# Fitting a minibinder to the helices of a hemerythrin domain

How does a small protein hold on to a helical surface crowded with charged and polar side chains? Such groups are already comfortable in water, so a binder has to repay whatever water it displaces with close packing or well-placed polar partners. That was the problem posed by our target, a hemerythrin HHE cation binding domain protein from Myxococcota.

The target sequence was: MDTIYDALKQDHRELEELMTKLVETEGDSEERAKLFEDFSELLEKHSHAEERAFYSKVLARPETRGKTAHGVKEHCEAAELLDELKETERSSPGWLHKMKKLREDVKHHIDEEENELFPKAKTVLSAEQAQQIGNSFKKEKRVEDAG

The starting design, a minibinder of 92 residues, was: NKLYYIEKILQKLAENPDAFFRFARKFMKIVKIMEIDDDGYEDLFDEYIEKAAKQIEKKNDDDDIDDDEALKILDKVMDKELKKAEKKKKKQ

In silico complex, binder last:
């Protein structure tokens, strides 16, 4: 059974692929619009489900509290930049510049999670707890789909 | 008994994703307004939980505090701290 770490990493790879494709698009193409919609939905669903299912469990522990708080901060910063992108003309040079900045921020966030938060979380969560949290994460993402 | 209430608040946040989400969003608004750096997050988090625990302890002559009361007190602490942060920003 997949753990929360496996589920989050799977989303991380999908987010990374979408961002790479996005910065390679030109102007206000149909391709850019569709990729951005897909990226926006995944990023928002991932971040919200992660906070509800995973961060809520590890915030209570001193070993993970600092990195969890940083993760929430980075989710908020990414959401603000995503909102700015939604209000910027996709054909403008400023849109691509902001999208590249968002990509850098999200890649940094992913790196901190996988290399710093996850190792710390493994010291305070059992394998069974990590599997249960993984199941909860997938359920929370399905709730976000219905909204 | 302050430690007991600290642990109870943290446990209730872990058990209630909606309450955690409300707390996390208010906390991050304050962090942004006050420009708290990477080193200050844990101290600020602990400060707010301790403030809520102190208020719960002060009310504890009525026996057990119910789960809704503990989280309501945390919400009030976070609202008050957010107002303080907003006033400080206006003076800058």
């Amino acid at each position: 059974m997949d753990t929360i770490y496996d589920a989050l990493k799977q989303d991380h790879r999908e987010l990374e692929e979408l961002m790479t494709k996005l910065v390679e698009t030109e102007g206000d193409s149909e391709e850019r619009a569709k990729l951005f919609e897909d990226f926006s939905e995944l990023l928002e669903k991932h971040s919200h489900a992660e906070e509800r299912a995973f961060y809520s469990k590890v915030l209570a522990r001193p070993e993970t509290r600092g990195k969890t708080a940083h993760g929430v901060k980075e989710h908020c910063e990414a959401a603000e930049l995503l909102d700015e992108l939604k209000e910027t003309e996709r054909s403008s040079p400023g849109w691509l510049h902001k999208m590249k900045k968002l990509r850098e921020d999200v890649k940094h966030h992913i790196d901190e999670e996988e290399n710093e938060l996850f190792p710390k979380a493994k010291t305070v969560l059992s394998a069974e707890q990590a599997q249960q949290i993984g199941n909860s994460f997938k359920k929370e993402k399905r709730v976000e789909d219905a909204g | 008994n302050k430690l007991y209430y600290i642990e109870k608040i943290l446990q209730k946040l872990a058990e209630n994703p909606d309450a955690f989400f409300r707390f996390a969003r208010k906390f991050m608004k304050i962090v942004k307004i006050m420009e708290i750096d990477d080193d200050g997050y844990e101290d600020l988090f602990d400060e707010y939980i301790e403030k809520a625990a102190k208020q719960i302890e002060k009310k504890n002559d009525d026996d057990d505090i119910d789960d809704d009361e503990a989280l309501k007190i945390l919400d009030k602490v976070m609202d008050k701290e957010l107002k303080k942060a907003e006033k400080k920003k206006k003076k800058q």

Nothing here was measured: the structures were predictions, and every verdict on binding was inferred from them. At each step, a script changed the working design, meaning the best one so far, and the result was compared with it. The positions changed always belonged to the binder. At the outset, the modelling could not place the binder on the target with any confidence.

## The binder's three interface helices

Step 1 changed R to L at position 25, in helix 2, and the result was a predicted loss. A long, positively charged side chain had become a branched hydrocarbon. Neither version had a reliable placement, so there were no contacts to explain the difference.

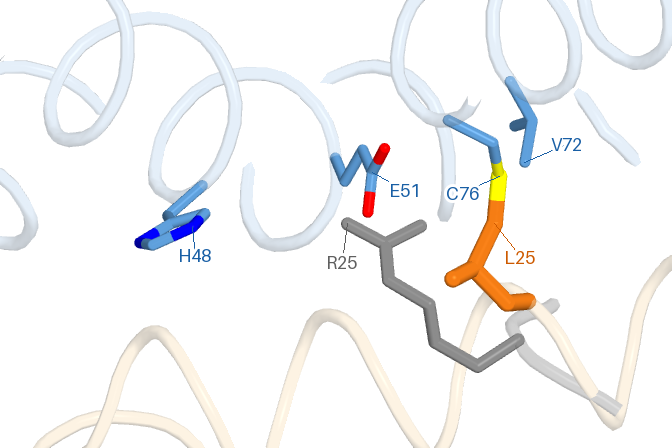
R to L at binder position 25 near target H48, E51, V72 and C76, with the old side chain in gray, the new one in orange and target residues in blue. The close-ups each come from a single predicted structure, whose polar contacts are dashed; a bond that most other predictions lack is treated as absent in the text.

In step 2, D to E at position 38, in helix 3, left the prediction essentially where it was. The acid kept its charge and reached one carbon farther, while the binder's position stayed uncertain.

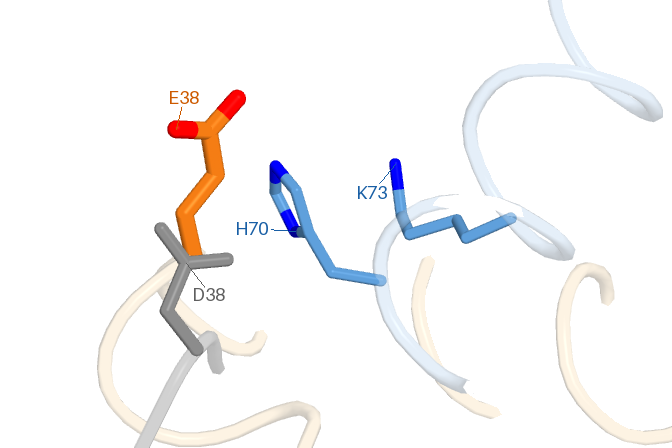
D to E at binder position 38, beside target H70 and K73.

Step 3 combined F to Y at position 20 with K to F at position 32, and the pair underperformed in silico. Helix 2 acquired a hydroxyl on one ring and traded a positive charge for another ring. With no dependable complex to inspect, neither change could be singled out.

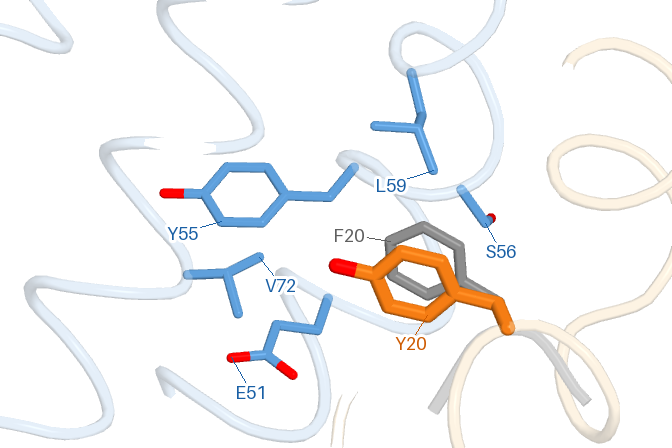
F to Y at binder position 20, among target E51, Y55, S56, L59 and V72.

Step 4, D to N at position 46, was a computed draw. Replacing an acid on helix 3 with a neutral amide of similar shape did not settle the binder on the target.

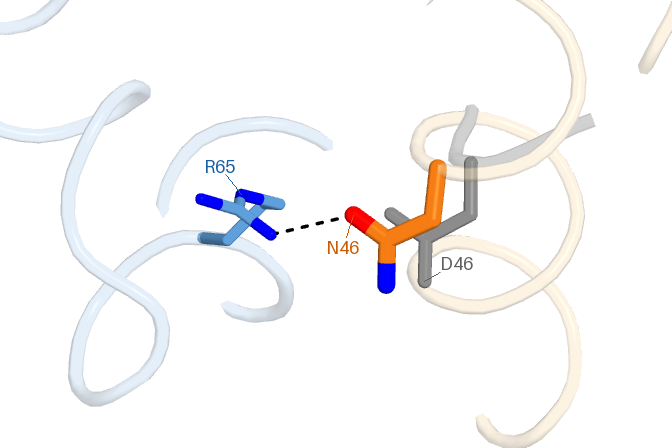
D to N at binder position 46, next to target R65.

Step 5 tried R to Y at position 25, which brought a predicted loss. Tyrosine could form hydrogen bonds, unlike leucine, but it too lacked arginine's charge. The placement remained unresolved.

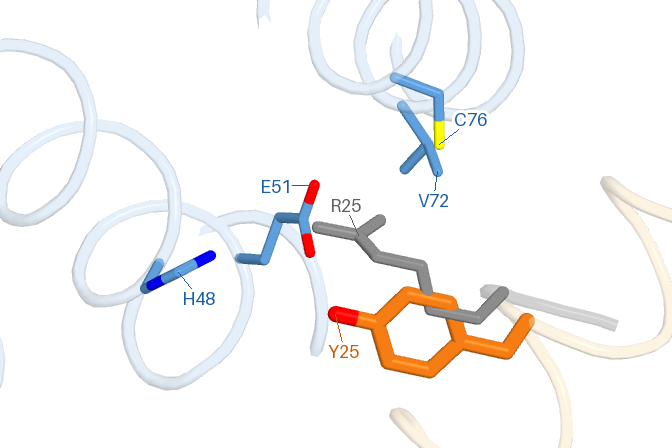
R to Y at binder position 25, with target H48, E51, V72 and C76.

With R to K at position 25, in step 6, the design held level in silico. Both uncharged replacements had fared worse while the positive one was tolerated, which suggested that charge mattered here, although no trustworthy contacts yet supported that reading.

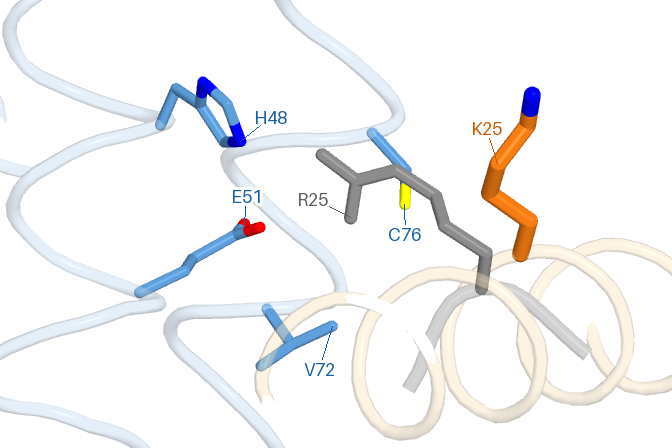
R to K at binder position 25, near target H48, E51, V72 and C76.

Step 7 changed D to N at position 18, in helix 2, with no real predicted gain or loss. This time the model did show a contact, a hydrogen bond from the new amide to target R52. That was not enough to displace the starting design.

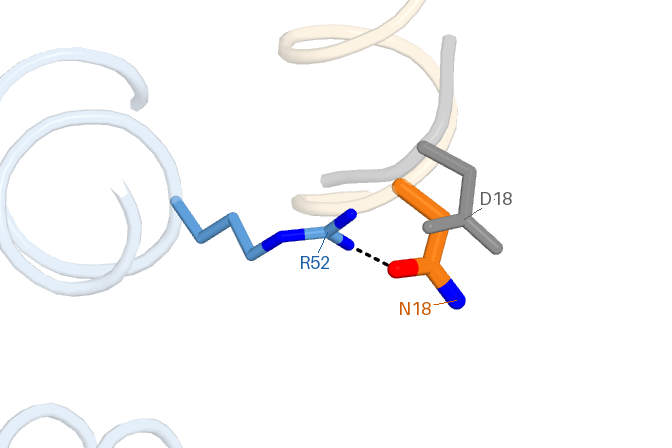
D to N at binder position 18, beside target R52.

In step 8, A to E at position 14 made little computed difference. Helix 1 exchanged a methyl group for a longer, acidic side chain, and the binder still lacked a well-defined seat.

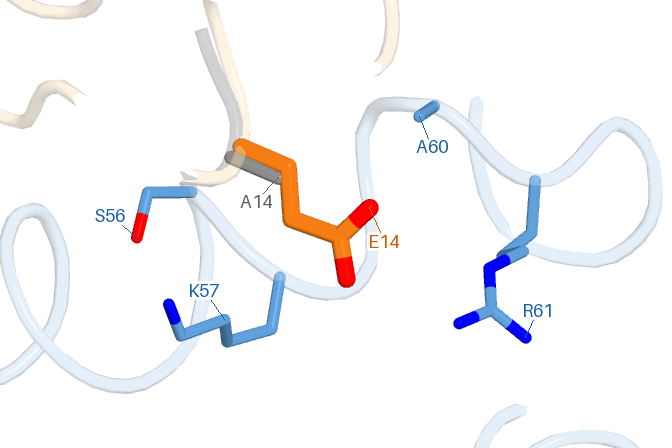
A to E at binder position 14, near target S56, K57, A60 and R61.

Step 9 changed Y to F at position 5, and the prediction stayed flat. Removing this hydroxyl from helix 1 did nothing to clarify how the proteins met.

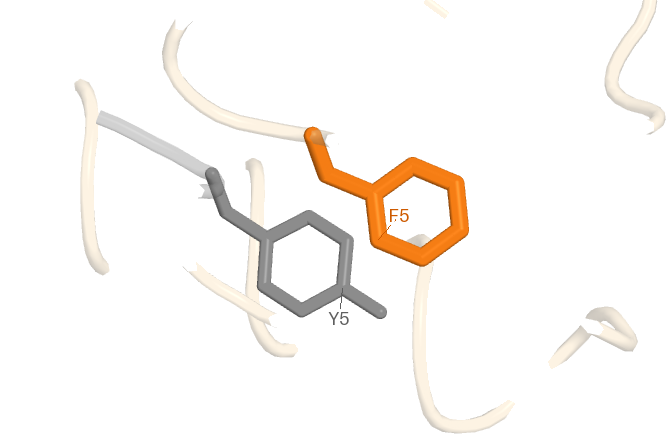
Y to F at binder position 5, with no target residue close enough to be drawn.

Step 10 paired P to V at position 17 with F to Y at position 45, for a predicted loss. Helix 2 gave up proline's backbone constraint, and a ring on helix 3 became more polar. The placement was too uncertain to assign blame, and the starting sequence remained the working design.

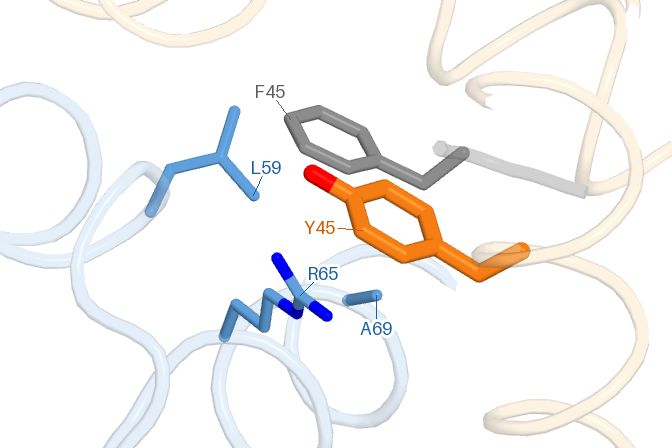
F to Y at binder position 45, near target L59, R65 and A69.

## The target surface from H48 to K73

Step 11 changed F to Y at position 21, and this variant outperformed the working design in silico. The binder now had a credible placement, with Y21 on helix 2 resting against target H48. Tyrosine kept the aromatic ring and added a polar tip, which plausibly suited a histidine neighbor, though only packing was seen at this stage. Y21 was carried forward.

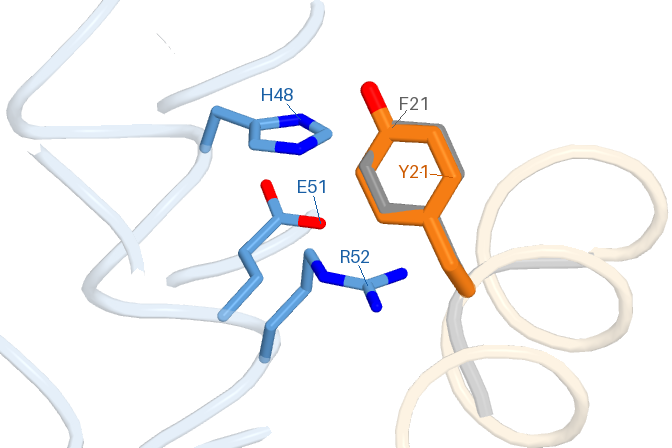
F to Y at binder position 21, with target H48, E51 and R52.

Step 12, Y to L at position 41, produced a large predicted gain. Tyrosine on helix 3 had lain against target A69, H70 and K73, and leucine touched the very same residues. The new contacts appeared elsewhere: binder Y21 now also packed against target E51, and binder D38 against target H70.

One reasonable inference was that the tyrosine had been too bulky, and that a compact hydrophobic side chain let both helices settle more closely. L41 joined the working design.

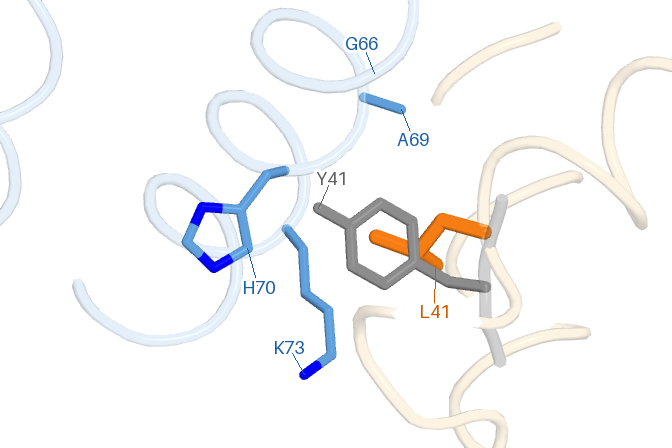
Y to L at binder position 41, facing target G66, A69, H70 and K73.

In step 13, F to H at position 20 underperformed in silico. Phenylalanine had nestled among target E51, Y55, S56 and L59. Histidine kept the last three and formed a hydrogen bond to the backbone of E51 in place of packing there. Binder M28 picked up target A69, but binder A14 lost target K57, and binder L41 lost target K73.

A smaller, more polar ring was probably a poorer match for Y55 and L59, and the new hydrogen bond apparently did not make up for it. F20 stayed.

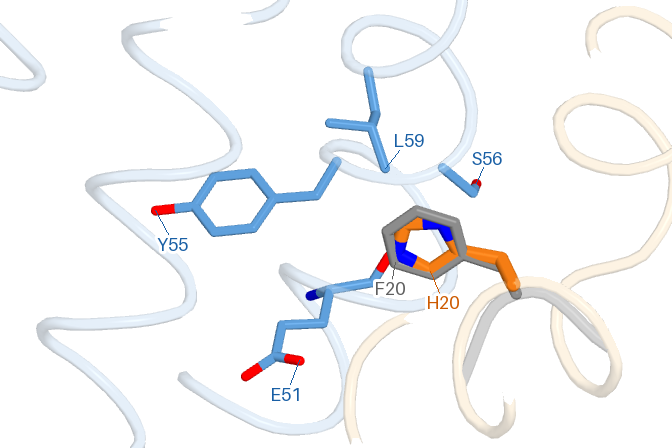
F to H at binder position 20, among target E51, Y55, S56 and L59.

Step 14 made two changes, D to G at position 18 and Y to F at position 21, and the predicted loss was large. D18 had formed a salt bridge with target R52, which glycine only grazed. F21 kept the packing on target H48 and E51 and added R52. Elsewhere, binder R25 reached target C76, while binder L10 came away from target A60.

Losing the charge pair, loosening the helix with glycine and removing the hydroxyl could each have contributed. Step 11 had already favored tyrosine at position 21, but this step could not divide the cost between the two changes.

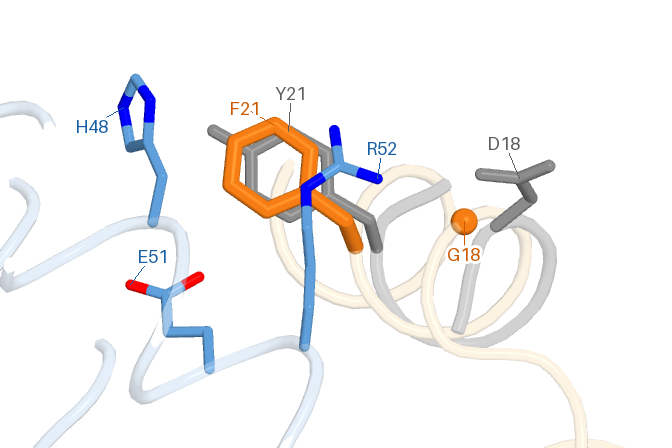
Y to F at binder position 21 and D to G at position 18, with target H48, E51 and R52.

Step 15 changed L to M at position 41 and came out as a predicted loss. Methionine still met target A69 and K73 but no longer H70, while binder M28 gained contact with A69. Because tyrosine had touched H70 and also fared worse than leucine, that contact could not be the whole explanation. Taken together, the variants suggested a preference for leucine's short, branched shape over either a large ring or a flexible chain.

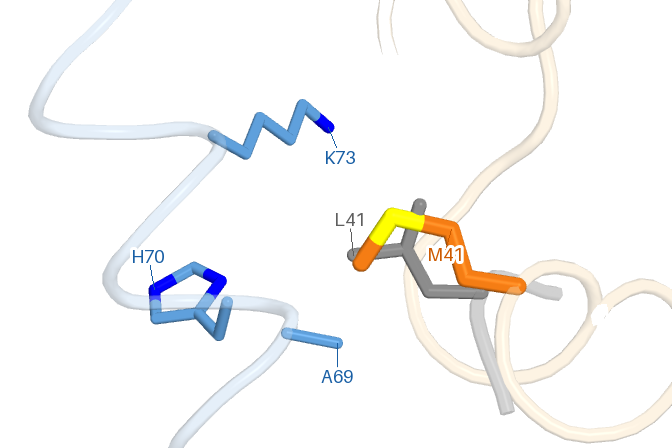
L to M at binder position 41, beside target A69, H70 and K73.

## Around target R52, A60 and R65

Step 16 combined P to G at position 17 with D to N at position 46, and the pair outperformed the working design in silico. Proline had packed against target R52, whereas glycine scarcely reached it. On helix 3, the salt bridge from D46 to target R65 became a hydrogen bond from N46.

Those contacts did not explain the gain, although glycine may have let the start of helix 2 relax. N46 alone had been neutral in step 4, but in a binder with no settled placement, so the credit could not simply go to G17. Both changes were kept.

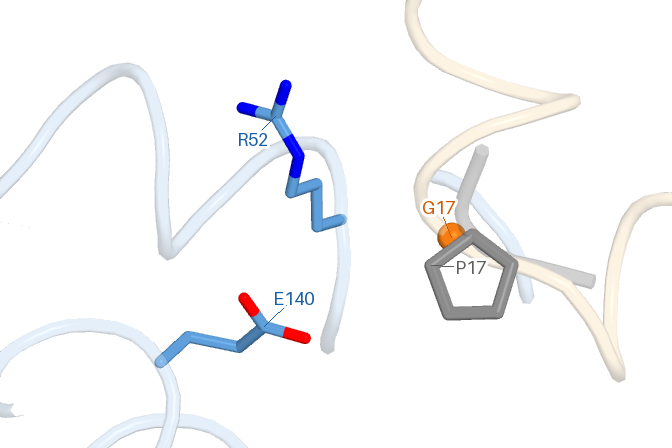
P to G at binder position 17, with target R52 and E140.

Step 17 brought L to F at position 13 and I to A at position 36, and the outcome was a predicted loss. On helix 1, leucine had merely brushed target S56, while phenylalanine packed against target L59. Position 36, in a loop, only skimmed target K73 before and after. The contacts gave no reason for the decline, though either change might have disturbed the binder's own packing.

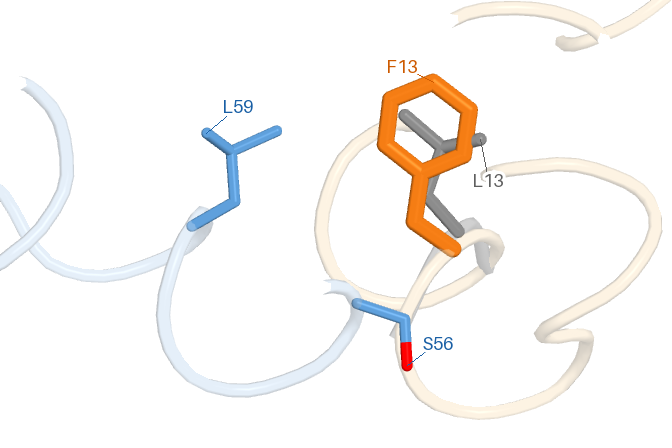
L to F at binder position 13, near target S56 and L59.

For step 18, K to L at position 2 was a tie in silico. Neither side chain, at the beginning of helix 1, made lasting contact with the target, which probably explained the indifference. The working design kept its lysine.

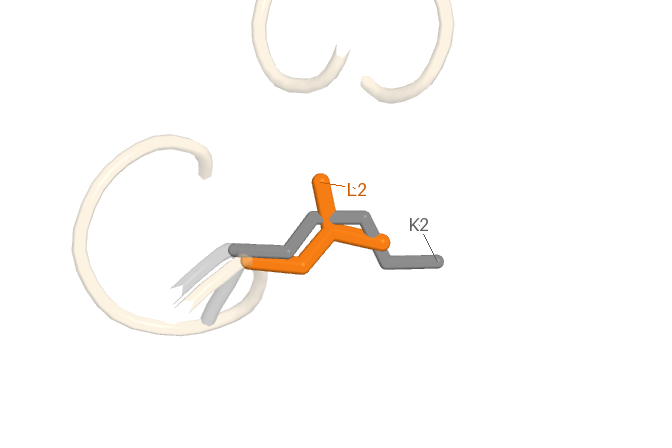
K to L at binder position 2, with no target residue near enough to appear.

Step 19 joined L to M at position 10 with Y to G at position 21, and the design underperformed by a wide margin in silico. Methionine rested on target A60 just as leucine had. Y21, by now, had been hydrogen bonding to target H48 and packing against H48, E51 and R52, and glycine kept none of this. Losing the ring, and putting a flexible residue into the helix, seemed the likelier cause, although M10 was never tested alone.

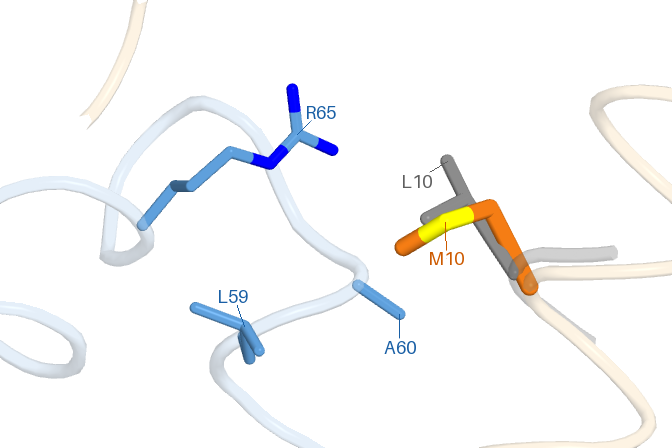
L to M at binder position 10, with target L59, A60 and R65.

## The whole interface

The best design overall came from step 16 and carried G17, Y21, L41 and N46. It far outperformed the start in silico, and its interface was predicted with confidence.

Its sequence was: NKLYYIEKILQKLAENGDAFYRFARKFMKIVKIMEIDDDGLEDLFNEYIEKAAKQIEKKNDDDDIDDDEALKILDKVMDKELKKAEKKKKKQ

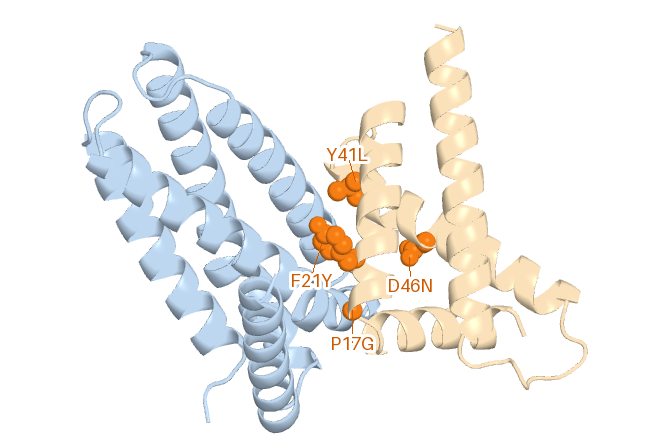
The whole final complex, with the target in pale blue, the binder in pale orange and the side chains that differ from the start as orange spheres.

So what did this target want? The predictions favored aromatic rings on binder helix 2: phenylalanine at position 20, against target Y55 and L59, and tyrosine at position 21, packing among target H48, E51 and R52 with a hydrogen bond to H48. On helix 3, they favored a compact, branched leucine at position 41, against target A69 and H70.

Further packing came from binder L10 on target A60, A14 on K57, M28 on V72, K73 and C76, E42 on R65 and G66, and F45 on L59 and R65. Complementary charges surrounded these contacts, with binder D18 paired to target R52, R25 to E51, K32 to E80 and D38 to K73. The modelled pairing with E51 fitted the earlier preference for a positive side chain at position 25, while most of these supporting positions were never tested alone in a well-placed binder. A neutral amide at position 46 sufficed for target R65, in a design that also had glycine at position 17.

The predictions argued against leucine or tyrosine at position 25, histidine at position 20, and tyrosine or methionine at position 41. The steepest predicted losses came from paired changes that removed Y21, one of which also removed the acid at position 18. What the predictions favored overall was well-fitting rings and hydrophobic side chains, bordered by polar partners for the target's charges.